# Shaping a helical minibinder against an archaeal thioredoxin-family protein

A proline, flanked by a cysteine and a tyrosine, presents its nonpolar ring on the surface of our target, a thioredoxin-family protein from Archaea. Around it lie loops carrying both greasy and charged side chains. The binder is an 84-residue miniprotein that meets this site with two helices.

Target sequence: MALLESNMQALKLGEKAKEFTLLGTDDKMHSLNDIAGKDENINLTKPKTTIVMFMCNHCPYVKGINNRINKIREMFTQEELVIVGINSNNAANYPDDSFENMKLFHKKFHVDYYLLDETQEVARAYHATCTPDIFLFDSGLKLVYHGRIDDGYIDESKVKQHDLVNAIRKTISGEKIEFAQKASMGCSIKWKN

Starting binder: HNHRRRRRRMRRSRRRIRELEREIYRILPRLDRVLGSGDNSRAARALARRYAVEIDYLQDEIAALKKANRQDEEEEEEERRRQQ

Co-folded model of the target and the binder:
């Protein structure tokens, strides 16, 4: 079913990230442009490699990668990488995905920003299908990787190919990602309609 | 009278939620084994899909029970406020 895998036809490699401005668990509004590199007009900071990950608070596939996401946060500096989590799930029908529960989950799931896509417009613009659904953008906010975190999925002990880590390293170094990009697996995004 | 029925319903619902969660955790290792096997055959993918669909179904039942419990909790709080 399409609900089990990320849509590898979503954004094309090289396509510019879709902009958003969303409420974060810190009760502040955050835009992708500010997150990814702070507007060049403000302080001329170098744009960062950016992960945009659709996620939720309850999905076993998201919980199963918690430790590996936290390890990735530790592997790369704030100057090298920003990790943005987006919850697009219908919290009215799935109370585990409430904004209050996002704040609790964010304490243990170490993304830099955890944002609420209440209207689901961002998930639709990215053609996201599941949680986790992982998009990696280079410093120009162009898509360079869309796929799984690794080949272990829920079970970290079975990882043999560190797909996302390798993609991040190549992107930071300006190298092209030449290995096959394989779909992520996850729970379907819980649409309002 | 109605608050006792509400409390009994919530307790039964919480027990049911725990049962469903245990069933999910029984299925997860089987799905993980298929996904981690490297077998991309149609049979392996169909099996993985069957496990994932079952997990999704169980998650939806849990979500429905939690939503109903939240509504019951809100009614109980509202009733308590009126009695103060």
């Amino acid at each position: 079913m399409a609900l089990l895998e990320s849509n590898m036809q979503a954004l094309k490699l090289g396509e510019k990230a879709k902009e958003f401005t969303l409420l974060g668990t810190d009760d502040k509004m955050h835009s992708l442009n500010d997150i990814a590199g702070k507007d060049e007009n403000i302080n001329l900071t170098k744009p960062k490699t950016t992960i945009v990950m659709f996620m939720c608070n309850h999905c076993p596939y998201v919980k199963g990668i918690n430790n590996r996401i936290n390890k990735i946060r530790e592997m790369f500096t704030q100057e090298e990488l920003v990790i943005v989590g987006i919850n697009s799930n219908n919290a009215a029908n799935y109370p585990d995905d409430s904004f209050e529960n996002m704040k609790l989950f964010h304490k243990k799931f170490h993304v830099d920003y955890y944002l609420l896509d209440e209207t689901q417009e961002v998930a639709r613009a990215y053609h996201a299908t599941c949680t986790p659904d992982i998009f990696l953008f280079d410093s120009g906010l162009k898509l360079v990787y869309h796929g799984r975190i690794d080949d272990g999925y829920i079970d970290e002990s079975k990882v043999k190919q560190h797909d996302l880590v390798n993609a991040i390293r190549k992107t930071i170094s300006g190298e092209k990602i030449e290995f096959a990009q394989k779909a992520s697996m996850g729970c379907s995004i819980k649409w309002k309609n | 009278h109605n608050h006792r029925r509400r409390r009994r319903r919530m307790r039964r619902s919480r027990r049911r939620i725990r049962e469903l969660e245990r069933e999910i955790y029984r299925i997860l290792p089987r799905l993980d084994r298929v996904l981690g096997s490297g077998d991309n055959s149609r049979a392996a993918r169909a099996l993985a899909r069957r496990y994932a669909v079952e997990i999704d179904y169980l998650q939806d039942e849990i979500a429905a029970l939690k939503k109903a419990n939240r509504q019951d909790e809100e009614e109980e709080e509202e009733e308590r406020r009126r009695q103060q």

All structures and outcomes here are computed, with no affinity measurements behind them. Each mutant is built on the reference, the best design so far, and compared with it.

## 1. G36H

What happens when G36, on the binder's first helix, becomes histidine?

Prediction: Affinity is much higher. Glycine has no lasting contact, whereas histidine hydrogen-bonds to the backbone of target D151 and rests against G152 and K158. Binder D56 also gains a bond to the backbone of target S188. The ring probably fills unused space while offering a polar group to the loop. This mutant becomes the reference.

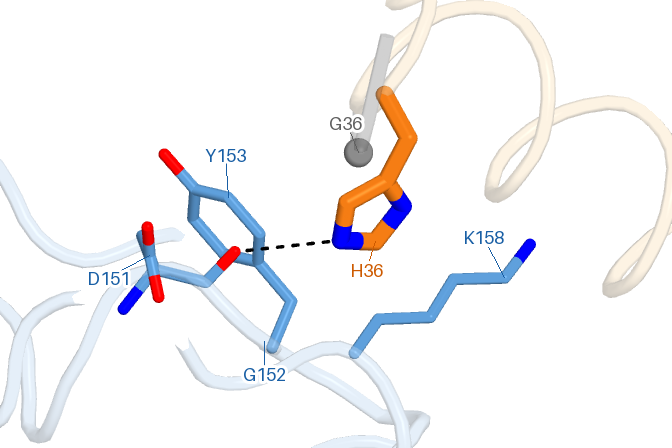
G36H near target D151, G152, Y153 and K158, with the old side chain gray, the new one orange and target residues blue. Here and below, any dashes link polar atoms that lie close in one sampled model; the text follows the consensus of the predictions, so the two can differ.

## 2. Y25W

How does Y25W, a larger aromatic ring on the first helix, fare?

Prediction: Affinity is lower, so tyrosine stays. Y25 only grazes target P60, and tryptophan makes no consistent contact. Losing so light a touch is an incomplete explanation, but the extra ring surface evidently finds no partner.

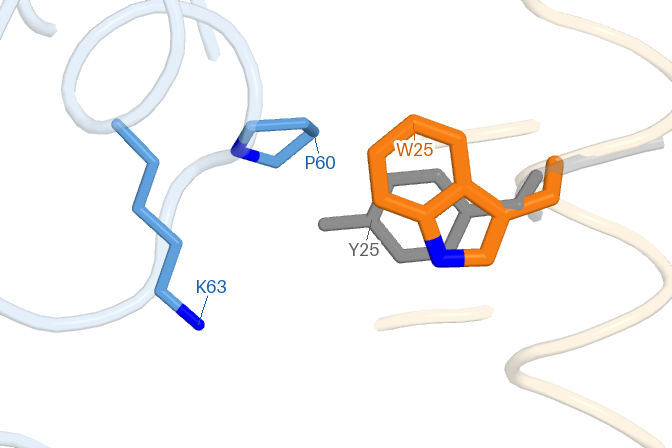
Y25W with target P60 and K63.

## 3. D32E

What does lengthening an acid on the first helix, with D32E, do?

Prediction: It lowers affinity. D32 sits near the like charge of target D155 but forms a salt bridge with target K158. Glutamate gives up both and leans on target I154. The bridge seems to be worth more than relief from the repulsion, and D32 remains.

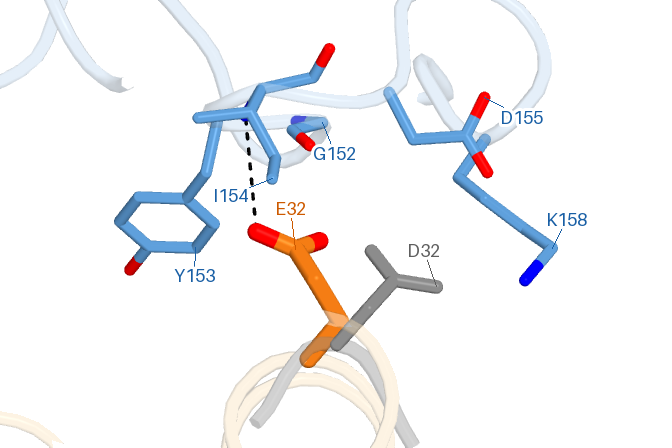
D32E beside target G152, Y153, I154, D155 and K158.

## 4. Q59S

On the second helix, what follows from shortening Q59 to serine?

Prediction: Affinity falls sharply, and glutamine is kept. Q59 hydrogen-bonds to the backbone of target H58, while serine has no regular contact. The bond from binder D56 to the target S188 backbone disappears too. Serine may be too small to support this part of the interface.

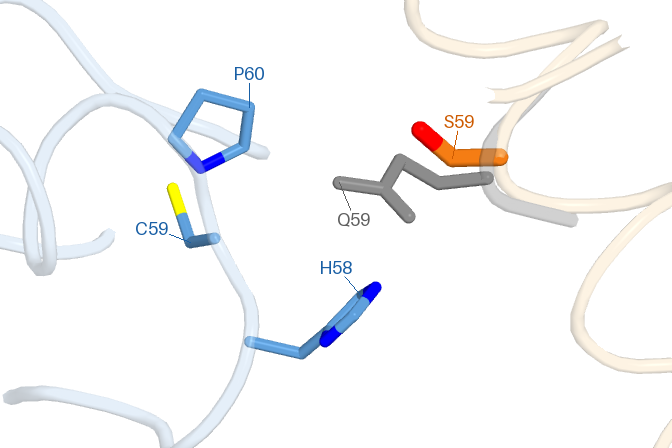
Q59S beside target H58, C59 and P60.

## 5. I55V

What is the effect of I55V, which trims one carbon from a second-helix side chain?

Prediction: Affinity is higher. Isoleucine brushes target P60 and Y61, valine brushes only P60, and binder A52 loses its contact with target L4. Fewer contacts do not explain a gain, though a smaller side chain might let the helices settle more comfortably. V55 joins H36 in the reference.

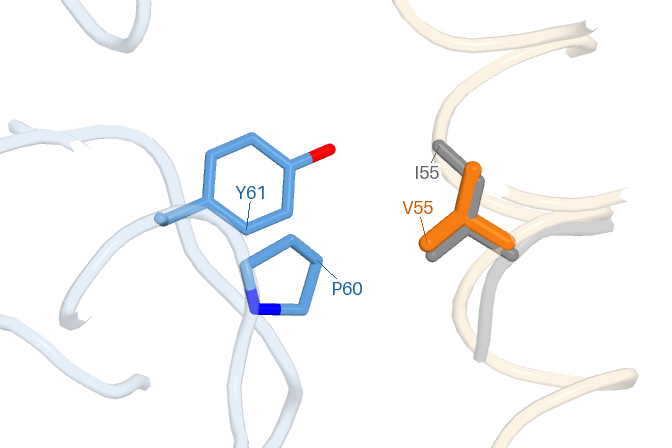
I55V near target P60 and Y61.

## 6. I24K, H36F and A52L

How do I24K and H36F on the first helix combine with A52L on the second?

Prediction: Affinity is far lower, and the mutant cannot be placed reliably on the target. In the reference, I24 has no stable target contact and A52 lightly meets target L4, Y61 and M185. Phenylalanine cannot supply the side-chain hydrogen bond of H36, and leucine could crowd position 52, but neither effect is isolated. All three substitutions are dropped.

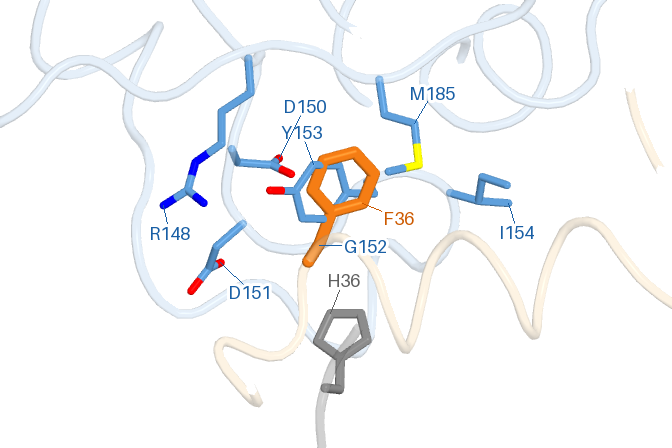
H36F laid onto the earlier design's pose, near target D151, G152, Y153 and I154.

## 7. E23Q, I27T and E76D

What comes of E23Q and I27T on the first helix, together with E76D on the second?

Prediction: The result is higher affinity. None of these positions holds a contact with the target before or after, so contacts leave the gain unexplained. Removing a negative charge or a greasy side chain could act indirectly, but no single substitution can be credited. All three enter the reference.

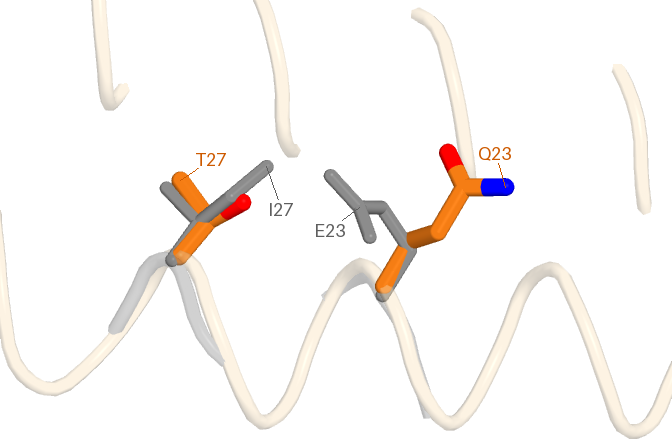
E23Q and I27T, with no target residue close enough to be drawn.

## 8. K66R

Further along the second helix, how does arginine compare with lysine in K66R?

Prediction: Affinity is lower with arginine. Both residues touch target D96 and form a salt bridge with it, but only lysine also lies against target P95. The shape of the side chain appears to matter along with its charge, and K66 stays.

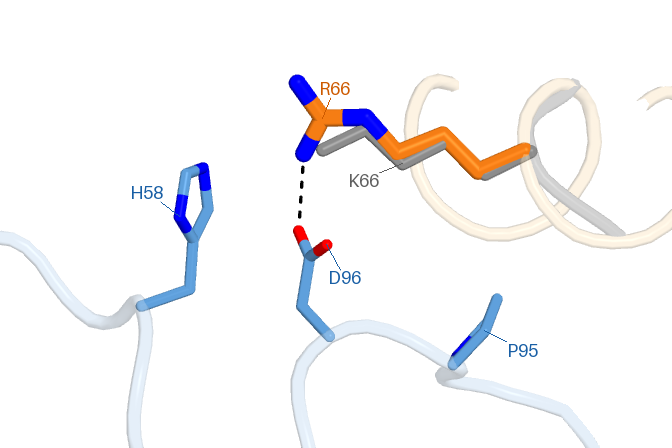
K66R near target H58, P95 and D96.

## 9. D32E, D60E and A63Q

What if D32E is accompanied by two longer side chains on the second helix, D60E and A63Q?

Prediction: Affinity is much lower, and the reference stands. E60 keeps the aspartate's interactions with target Y94 and K190. Q63 extends alanine's contact with Y94 to target P95 and D96, hydrogen-bonding to D96. However, E32 loses the bridge to target K158 while staying near D155. Binder L31 also leaves target M185, and binder V53 and D56 leave target L4. The blame cannot be divided, but new hydrogen bonds clearly need not improve the whole interface.

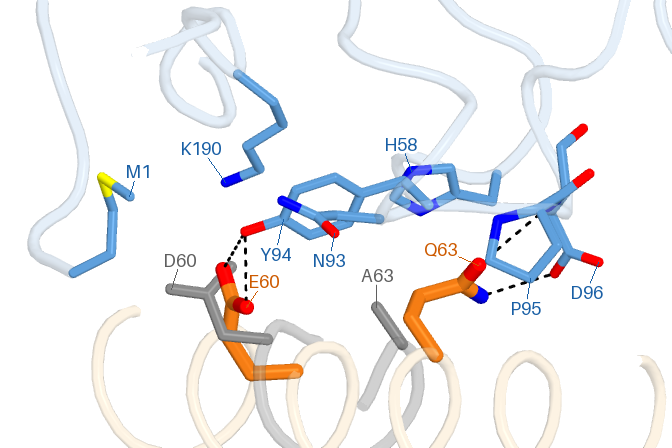
A63Q and D60E near target N93, Y94, P95, D96 and K190.

## 10. L28D

What happens when L28D puts an acid in place of a first-helix leucine?

Prediction: Affinity drops steeply, and no trustworthy binding pose emerges. L28 nestles against target P60 and I154, both nonpolar. Aspartate would probably pay heavily to shed water there, with no charge partner in return. Leucine is retained.

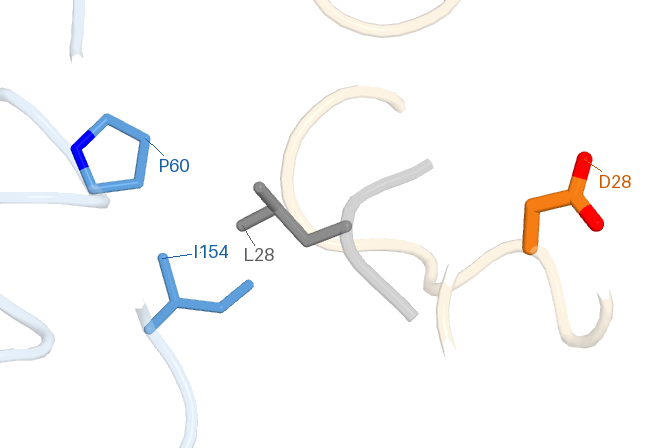
L28D laid onto the earlier design's pose, beside target P60 and I154.

## 11. Q59D

Back on the second helix, how does an acid do at position 59, in Q59D?

Prediction: Affinity is lower, so Q59 remains. In this reference, glutamine skims target H58, C59, P60 and C187. Aspartate gains a hydrogen bond to H58 and a salt bridge with target K190, but binder D32 and K66 lose their packing against target D155 and P95, respectively. Since binder D56 and D60 already pair with K190, another acid may add little while crowding like charges together.

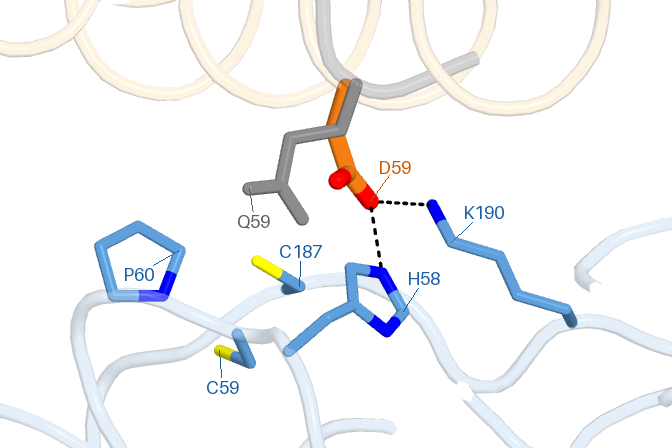
Q59D among target H58, C59, P60, C187 and K190.

## 12. H36V

What does H36V, which swaps the first-helix ring for a small nonpolar branch, produce?

Prediction: Lower affinity. Valine still touches target G152 and K158 but cannot make the hydrogen bond to the D151 backbone. Binder L31 loses target M185, while binder D32 gains bonds to the backbone of target I154 and D155, and binder A52 meets target L4. Histidine stays, its polar ring apparently contributing more than bulk alone.

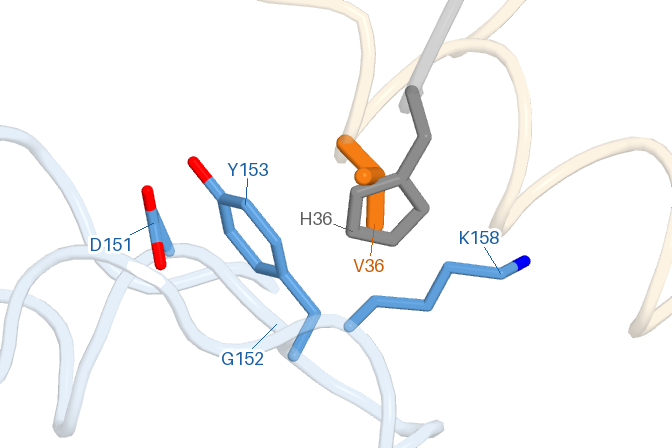
H36V near target D151, G152, Y153 and K158.

## 13. D32A

What if D32A removes the charge at position 32 altogether?

Prediction: Affinity is far lower. Alanine touches target I154 and escapes the repulsion from D155, but it forfeits the K158 salt bridge. Binder H36 loses its bond to target D151, and binder K66 slips off target P95. As with D32E, the loss suggests that aspartate's bridge outweighs its awkward neighbour, and D32 is kept.

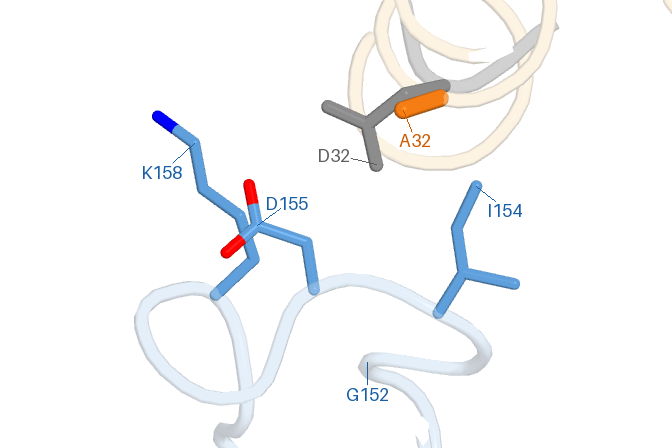
D32A beside target G152, I154, D155 and K158.

## 14. V55L

How does the second helix respond to V55L, a longer, differently branched side chain?

Prediction: There is a large fall in affinity, and valine stays. Leucine loses the light touch on target P60. Although binder D56 picks up target A2, three first-helix contacts vanish: L31 with target M185, L35 with Y153, and H36 with G152. Together with I55V, this suggests that extra bulk here disturbs how the helices sit.

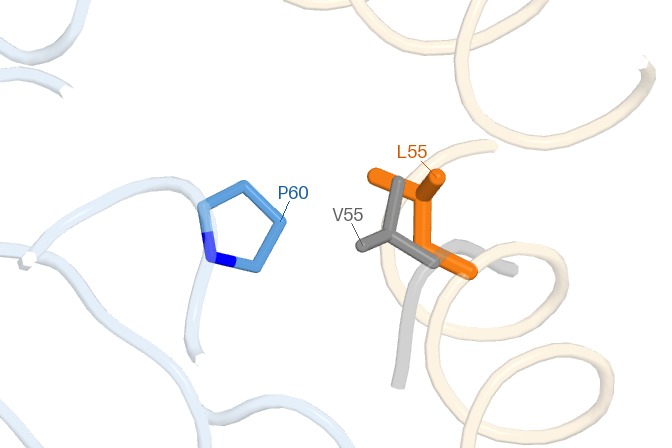
V55L near target P60.

## 15. D56L

Next door, what is the result of making an acid nonpolar with D56L?

Prediction: Affinity is much lower, and the mutant's position on the target is uncertain. D56 touches target L4, hydrogen-bonds to both the backbone and side chain of target S188, and forms a salt bridge with K190. Leucine is similar in shape but can make none of these polar interactions, which probably explains the loss. D56 remains.

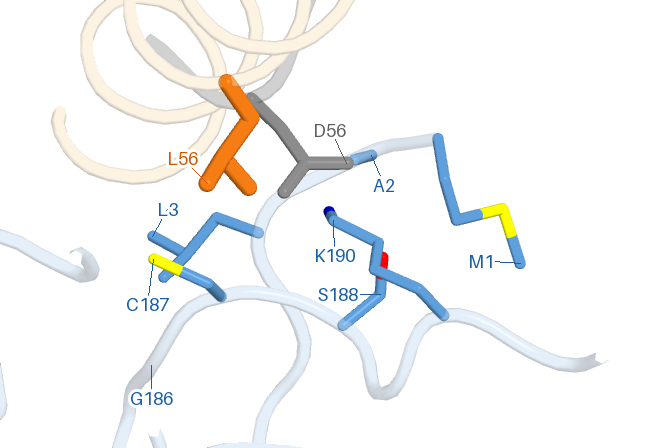
D56L near target A2, C187, S188 and K190.

## 16. L28Q, D32E and V55S

What happens when two polar substitutions, L28Q and V55S, accompany D32E?

Prediction: Affinity is again far lower, with no dependable pose to inspect. The mutant replaces the leucine against target P60 and I154, the valine near P60, and the aspartate paired with target K158. Losing nonpolar cover around P60 is a plausible cause, but D32E is unfavorable even alone. None is carried forward.

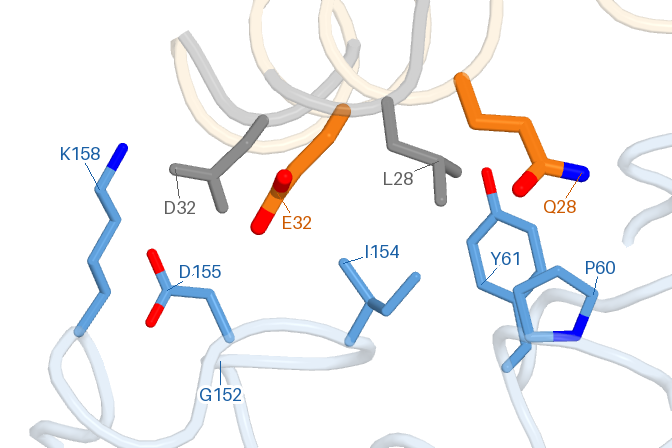
D32E and L28Q near target P60, Y61, I154, D155 and K158.

## 17. L31Q, Q59T and R70K

How does L31Q on the first helix fare alongside Q59T and R70K on the second?

Prediction: Affinity is essentially unchanged, so the reference is kept. L31 lies against target Y61 and M185, whereas Q31 keeps only Y61 and adds a hydrogen bond to it. T59 sits more firmly against target H58 and P60 than glutamine does, while K70 loses arginine's contact with target P95. Elsewhere, binder L28 shifts from P60 to Y61, binder L35 leaves M185, and binder R49 pairs with target E5. Gains and losses may cancel, so no substitution is shown to be neutral alone.

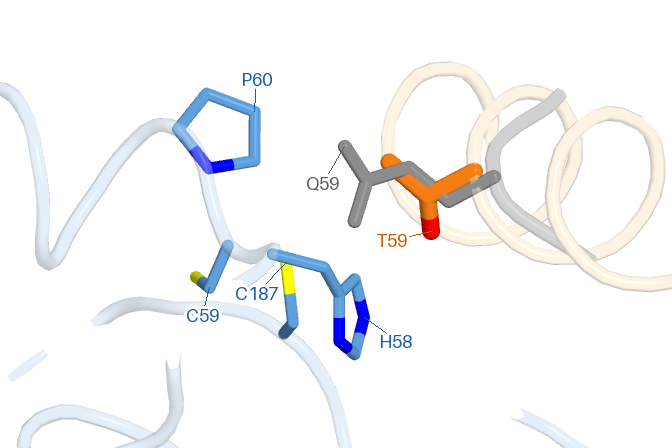
Q59T beside target H58, C59, P60 and C187.

## 18. L28W, A63L and K67F

What do bulky nonpolar side chains do in L28W, A63L and K67F, spread over both helices?

Prediction: They give much lower affinity and no credible pose, and are discarded. In the reference, L28 fits against target P60 and I154, A63 meets target Y94, and K67 hydrogen-bonds to target N93 while touching P95. Crowding or the loss of lysine's bond could be responsible, but this mutant cannot distinguish them.

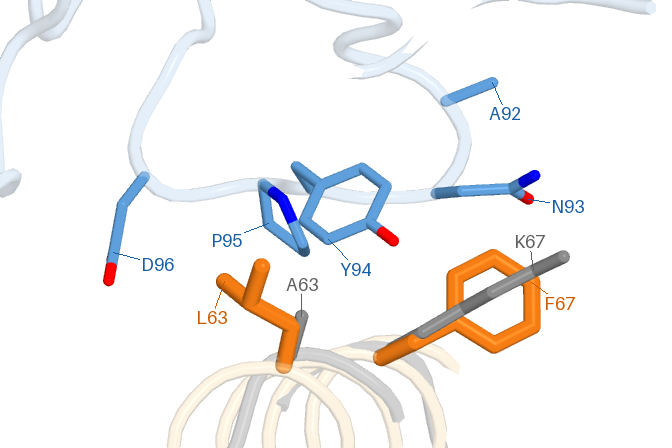
K67F and A63L laid onto the earlier design's pose, near target N93, Y94, P95 and D96.

## What this target wants from a binder

The best design is mutant 7, carrying E23Q, I27T, G36H, I55V and E76D. Its predicted affinity is much higher than that of the start, and its interface is modelled with confidence.

Final binder: HNHRRRRRRMRRSRRRIRELERQIYRTLPRLDRVLHSGDNSRAARALARRYAVEVDYLQDEIAALKKANRQDEEEDEEERRRQQ

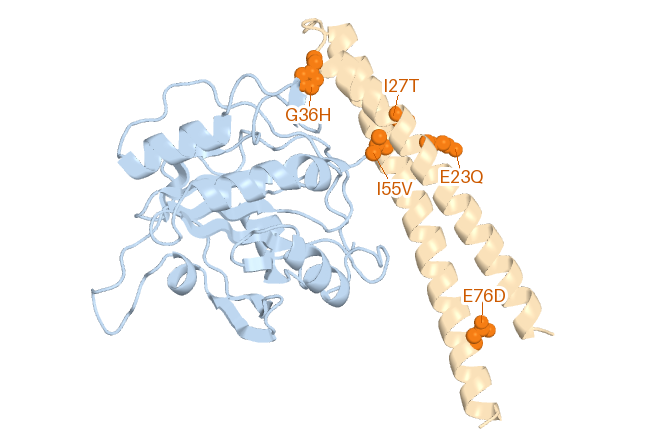
The final complex, with the target pale blue, the binder pale orange and side chains that differ from the start as orange spheres.

On the first helix, the predictions favor leucine at 28, against target P60 and I154. Binder L31 and L35 extend that nonpolar face over target Y61, Y153 and M185, though neither is tested alone. Position 32 prefers aspartate, paired with target K158, and position 36 prefers histidine, which combines packing with a bond to the target D151 backbone.

On the second helix, they favor compact valine at 55, aspartate at 56 for target S188 and K190, glutamine over serine or aspartate at 59, and lysine at 66 for target P95 and D96. Binder D60, A63, K67 and R70 complete the contacts along the target loop from N93 to P95, although their individual importance is unresolved.

The predictions argue against an acid at 28, tryptophan at 25, extra bulk at 55, and giving up the polar interactions at 32, 36 or 56. Even a substitution that preserves charge or adds a hydrogen bond can lower predicted affinity, so each one needs judging by what happens across the whole interface.